# Fitting an antibody Fv to a bacterial DUF2795 domain-containing protein

The Fv covered a mostly helical surface of this bacterial DUF2795 domain-containing protein, where acidic and polar side chains lay alongside hydrophobic ones and neighbouring loops. All structures and binding outcomes described here were computed, and none was measured.

Target: MSDELLDQAMLFEVVENQLADNYPKQVTETLMRLRMTGHSREEAIELIACALAPEMIDVIEHQQSFNLDRYAGHLAQLPETPWLTDEE

Starting Fv: VH: EVQLVESGGGLVQPGGSLRLSCAASGFDVGSRSMNWVRQAPGKGLEWVSYISIGDYSIYYADSVKGRFTISRDNAKNSLYLQMNSLRAEDTAVYYCARDEHFNNPYGLLYSIAYWGQGTLVTVSS VL: DIVMTQSPLSLPVTPGEPASISCRSSQSLVWIEGINVLDWYLQKPGQSPQLLIYLVSNRESGVPDRFSGSGSGTDFTLKISRVEAEDVGVYYCMQSRPPYTFGQGTRLEIK

Binder residues are marked VH or VL, and all others belong to the target. Numbering is sequential along each chain and follows no antibody scheme.

## 1. VH Tyr56 to Lys

Given VH Tyr56 to Lys, the candidate was expected to fall short of the starting design in binding. In CDR-H2, the tyrosine had rested against target Ala9, Phe12 and Glu16. Lysine traded Ala9 for Glu13 but formed no salt bridge, despite its acidic neighbours. It probably gave up the ring's broad surface without placing its charge usefully. The change was dropped.

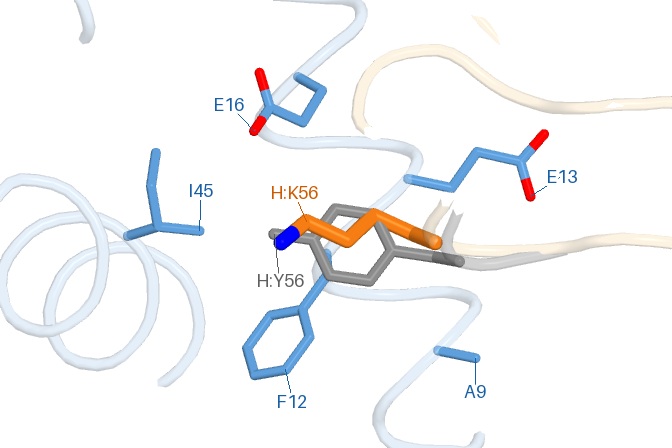
VH Tyr56 to Lys near target Ala9, Phe12, Glu13 and Glu16, with the old side chain gray, the new one orange and the target residues blue. Here and below, any dashes link polar atoms that lie close in one sampled model; the text goes by what most predictions agree on, which may be fewer bonds.

## 2. VH Arg32 to Glu and VH Pro105 to Arg

Relative to the starting design, VH Arg32 to Glu with VH Pro105 to Arg greatly weakened the predicted association. The CDR-H1 arginine had formed a salt bridge with target Asp21. The CDR-H3 proline had nestled against Tyr23 and Phe66 while its backbone hydrogen-bonded to Gln18.

The candidate could not be placed reliably on the target, so its contacts were unknown. Repulsion from Asp21 and a disturbed CDR-H3 were both plausible, but neither change could be blamed individually. Both were discarded.

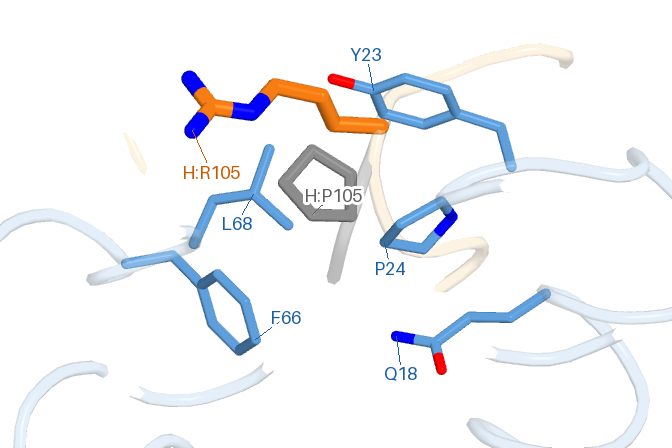
VH Pro105 to Arg, with target Gln18, Tyr23, Pro24 and Phe66.

## 3. VH Leu108 to Gly

If the binder took on VH Leu108 to Gly, its engagement was predicted to be severely impaired. This CDR-H3 leucine had covered target Val14 and Met56, whereas glycine only grazed Asn17. Removing the side chain likely left a hydrophobic patch uncovered and may have loosened the loop too. Leucine stayed.

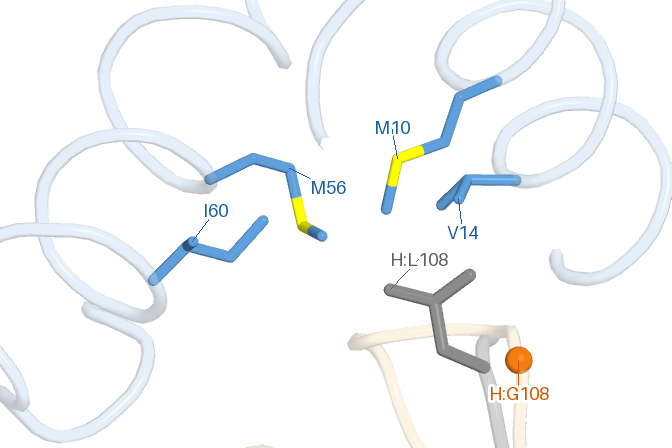
VH Leu108 to Gly, with target Met10, Val14, Met56 and Ile60.

## 4. VH Ile53 to Tyr

With VH Ile53 to Tyr, the candidate was expected to bind less well than the starting design. The CDR-H2 isoleucine had touched target Glu16, and tyrosine reached Ala20 as well. Meanwhile, VH Arg32 lost its hold on Ala20. The ring may have been too bulky here, although the contacts gave no clear explanation. It was not kept.

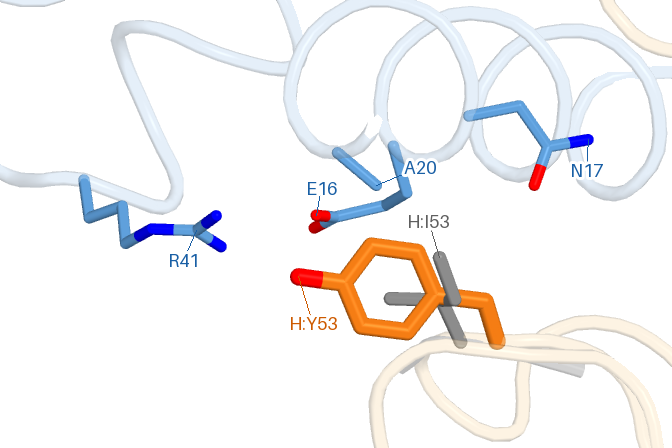
VH Ile53 to Tyr beside target Glu16, Asn17 and Ala20.

## 5. VH Tyr56 to Arg

Compared with the starting design, VH Tyr56 to Arg strengthened the modelled association. Like lysine, arginine left target Ala9 and lay against Phe12, Glu13 and Glu16. It also formed salt bridges with Glu16 and Glu42, despite the nearby positive charge of target Arg41.

Elsewhere, VH His101 gained a hydrogen bond to Asp21, but that had happened with lysine too. The likelier advantage was arginine's longer reach and broad guanidinium group, which could engage carboxylates that lysine had not paired with. This became the best design so far.

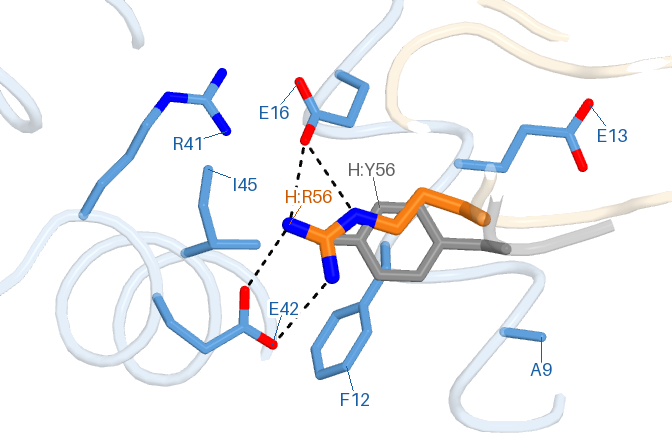
VH Tyr56 to Arg among target Phe12, Glu13, Glu16, Arg41 and Glu42.

## 6. VH Gly54 to Phe

Adding VH Gly54 to Phe to that design was predicted to impair engagement. Glycine had scarcely reached target Glu16, while phenylalanine pressed against both Glu16 and Arg41. The extra contact did not help, perhaps because a nonpolar ring suited these charged neighbours poorly, or because CDR-H2 needed glycine's backbone freedom. Glycine was retained.

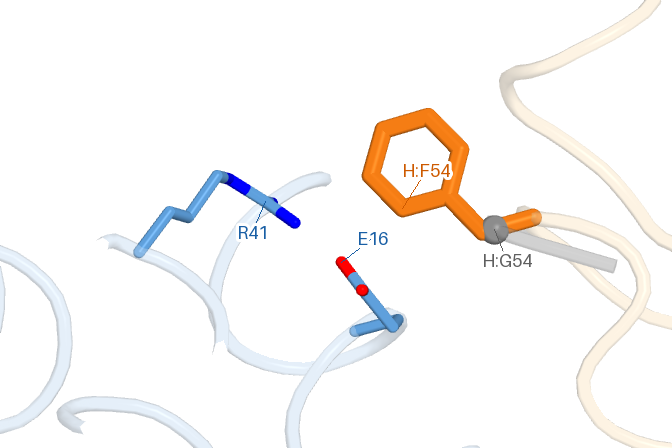
VH Gly54 to Phe beside target Glu16 and Arg41.

## 7. VH Arg56 to Met

Given VH Arg56 to Met, binding was expected to fall far short of the best design so far. Methionine kept only the contact with target Phe12, and the salt bridges to Glu16 and Glu42 disappeared. A long, flexible side chain apparently was not enough, which supported the case for a well-placed charge. Arginine stayed.

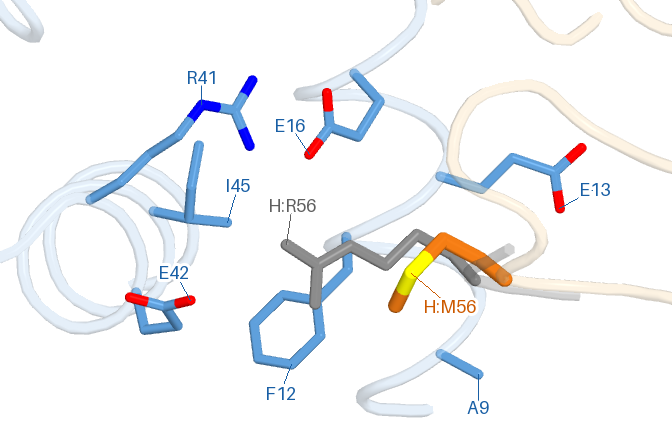
VH Arg56 to Met, with target Phe12, Glu16 and Glu42.

## 8. VH Ile53 to Thr

Relative to the best design so far, VH Ile53 to Thr strengthened the computed association. Isoleucine had been leaning on target Glu16 and Asn17. Threonine kept the Glu16 contact and hydrogen-bonded to Asn17. Farther away, VL Trp31 reached Met10, and VL Glu33 gained a backbone hydrogen bond with Val59.

Threonine is branched like isoleucine but smaller and polar. Together with the tyrosine result, this suggested that the site preferred a compact hydrogen-bonding group. The change was carried forward.

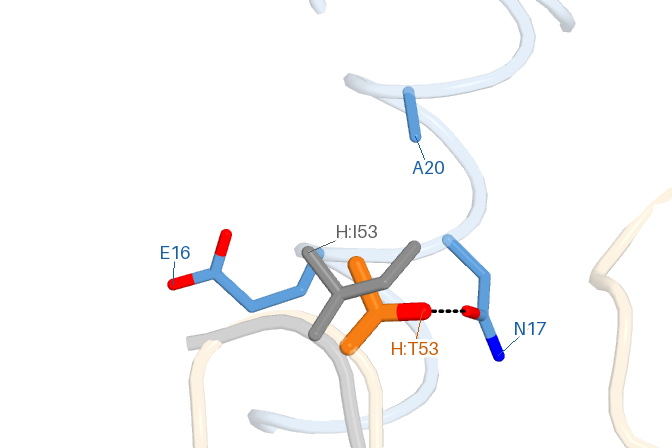
VH Ile53 to Thr beside target Glu16, Asn17 and Ala20.

## 9. VH Asn103 to Gly and VL Ile32 to Val

If the binder took on VH Asn103 to Gly and VL Ile32 to Val, its engagement was predicted to improve. VH position 103, in CDR-H3, made no lasting target contact before or after. In CDR-L1, valine touched target Val59 and Ile60 just as isoleucine had.

The contacts therefore did not explain the gain. Glycine might have eased the loop's conformation, but neither change was tried alone. Both joined the best design so far.

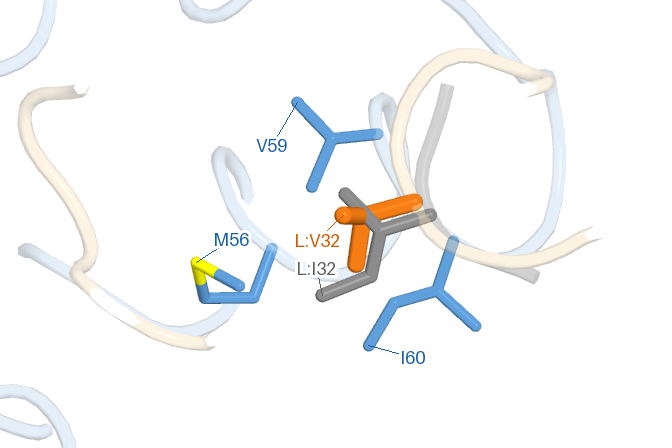
VL Ile32 to Val, with target Met56, Val59 and Ile60.

## 10. VH Arg56 to Tyr and VL Val32 to Leu

With VH Arg56 to Tyr and VL Val32 to Leu, the candidate was expected to bind far less well than the best design so far. Tyrosine recovered target Ala9 and hydrogen-bonded to Glu16, but the salt bridges were gone. Leucine still touched Val59 and Ile60, although neighbouring VL Glu33 lost its backbone bond with Val59.

Candidate 5 made the loss of arginine a likely contributor, without ruling out a cost from leucine. Neither change was kept.

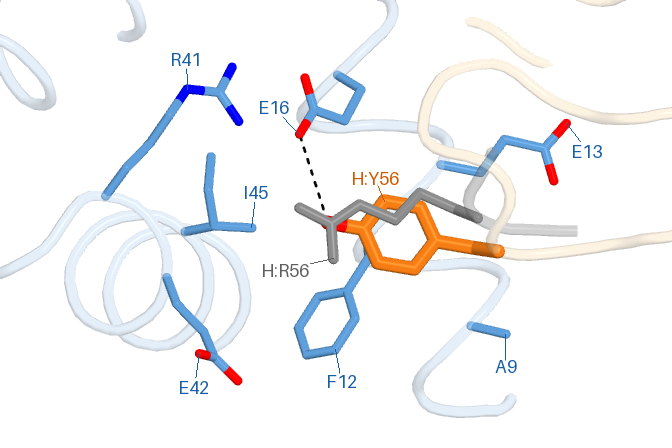
VH Arg56 to Tyr among target Ala9, Phe12, Glu16 and Glu42.

## 11. VL Glu33 to Arg and VL Arg97 to Lys

Against the best design so far, VL Glu33 to Arg with VL Arg97 to Lys weakened the predicted association. In CDR-L1, arginine preserved the backbone bond with target Val59 and the contacts with Gln64 and Ser65. It lost glutamate's packing against Val59 and its hydrogen bond to the Phe66 backbone. In CDR-L3, lysine touched Met1, where arginine had only brushed Glu4 and Met10.

An arginine side chain cannot replace a carboxylate as a hydrogen-bond acceptor, which might have mattered, but the changes were not separated. Both were dropped.

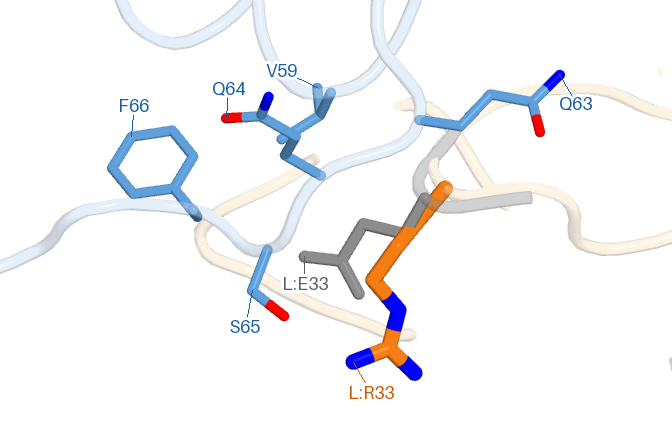
VL Glu33 to Arg, with target Val59, Gln64, Ser65 and Phe66.

## 12. VH Tyr106 to Ala

On taking VH Tyr106 to Ala, the binder was predicted to engage about as well as before. The CDR-H3 tyrosine had contacted target Val14, Met56 and Phe66. Alanine kept only Met56, while VH Pro105 picked up Leu68. The ring seemed to contribute less than its contacts implied, or the loop compensated for its removal. With no clear gain, tyrosine stayed.

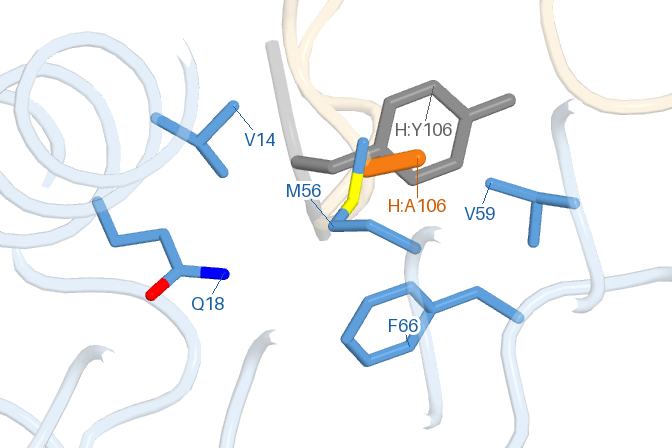
VH Tyr106 to Ala near target Val14, Met56 and Phe66.

## 13. VH Pro105 to Val and VL Glu33 to Leu

Given VH Pro105 to Val and VL Glu33 to Leu, the candidate was expected to trail the best design so far in binding. Valine lost proline's backbone bond to target Gln18 and its contacts with Tyr23, Pro24 and Phe66. VH Tyr106 took over much of that role but left target Met56, and VH Tyr110 lost its bond to Asn17. In VL, leucine gained a backbone bond to Gln63 but lacked the bond to Phe66.

CDR-H3 appeared to have shifted, although either change could have caused the setback. Neither was retained.

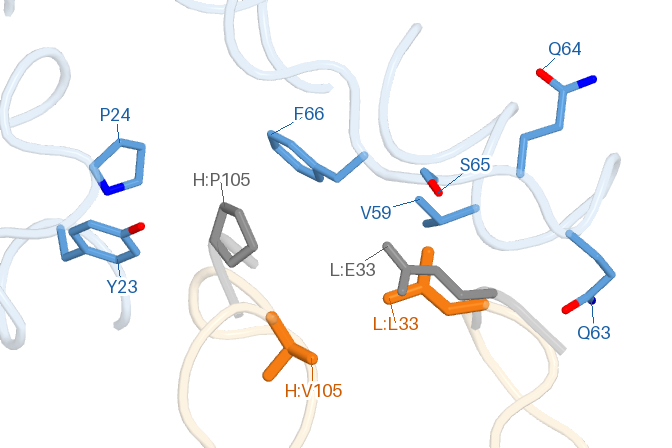
VL Glu33 to Leu and VH Pro105 to Val, with target Tyr23, Pro24, Val59, Gln63 and Phe66.

## 14. VH Ser31 to Thr

Relative to the best design so far, VH Ser31 to Thr left the modelled association about the same. The CDR-H1 serine had only skimmed target Ala20, and threonine settled against it. The extra methyl group apparently fitted but buried too little surface to matter. Serine was kept.

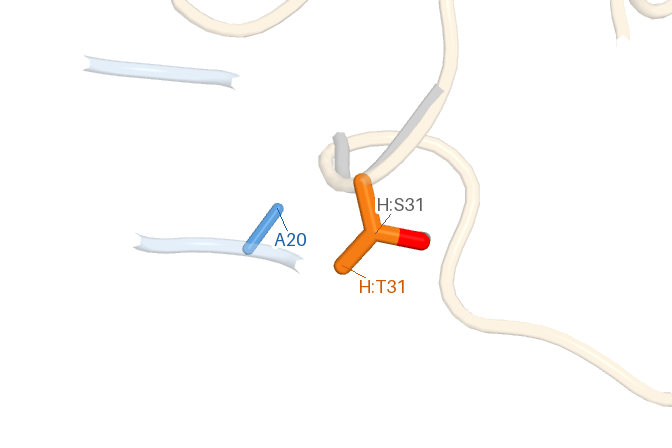
VH Ser31 to Thr beside target Ala20.

## 15. VH Ser31 to Trp

If the binder took on VH Ser31 to Trp, its engagement was predicted to suffer. Tryptophan extended serine's faint contact with target Ala20 into packing against both Leu19 and Ala20. The contacts did not account for the decline, though accommodating such a large ring may have carried a cost that threonine avoided. Serine again stayed.

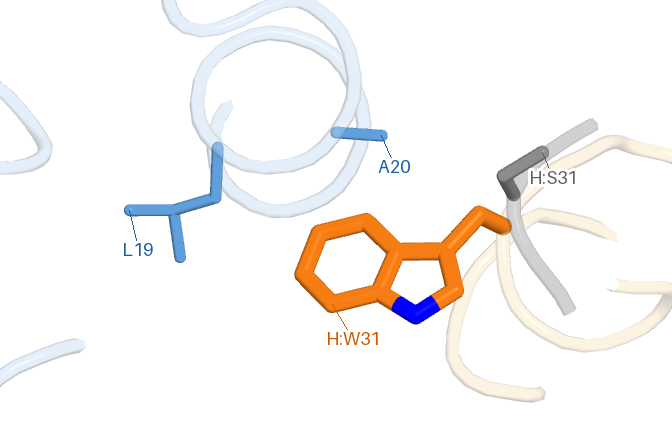
VH Ser31 to Trp beside target Leu19 and Ala20.

## The resulting design and the target's preferences

The overall best was candidate 9, which was predicted to bind far better than the start, with a confidently modelled interface. It carried VH Ile53 to Thr, VH Tyr56 to Arg, VH Asn103 to Gly and VL Ile32 to Val.

Final Fv: VH: EVQLVESGGGLVQPGGSLRLSCAASGFDVGSRSMNWVRQAPGKGLEWVSYISTGDRSIYYADSVKGRFTISRDNAKNSLYLQMNSLRAEDTAVYYCARDEHFGNPYGLLYSIAYWGQGTLVTVSS VL: DIVMTQSPLSLPVTPGEPASISCRSSQSLVWVEGINVLDWYLQKPGQSPQLLIYLVSNRESGVPDRFSGSGSGTDFTLKISRVEAEDVGVYYCMQSRPPYTFGQGTRLEIK

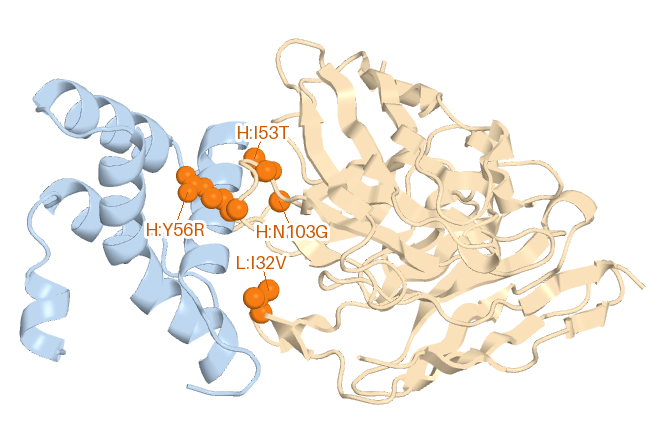
The whole final complex, with the target pale blue, the binder pale orange and the side chains that differ from the start as orange spheres.

Along the target's acidic helical surface, the predictions favored precisely placed polar groups: arginine at VH 56 for Glu16 and Glu42, and a compact threonine at VH 53 for Asn17. Around them, VH Arg32 and VH His101 held Asp21, while VH Tyr50, VH Ser57 and VH Tyr110 hydrogen-bonded to Glu13, although none of these was changed alone.

Over the hydrophobic patch, the predictions favored keeping leucine at VH 108 against Val14, whereas the ring at VH 106 seemed dispensable. Support for VH Pro105, VH Gly103, VL Val32 and VL Glu33 came only from paired changes.

They disfavored lysine or methionine at VH 56, glycine at VH 108, and large aromatic side chains at VH 31, 53 and 54, where touching more of the target came with weaker predicted binding.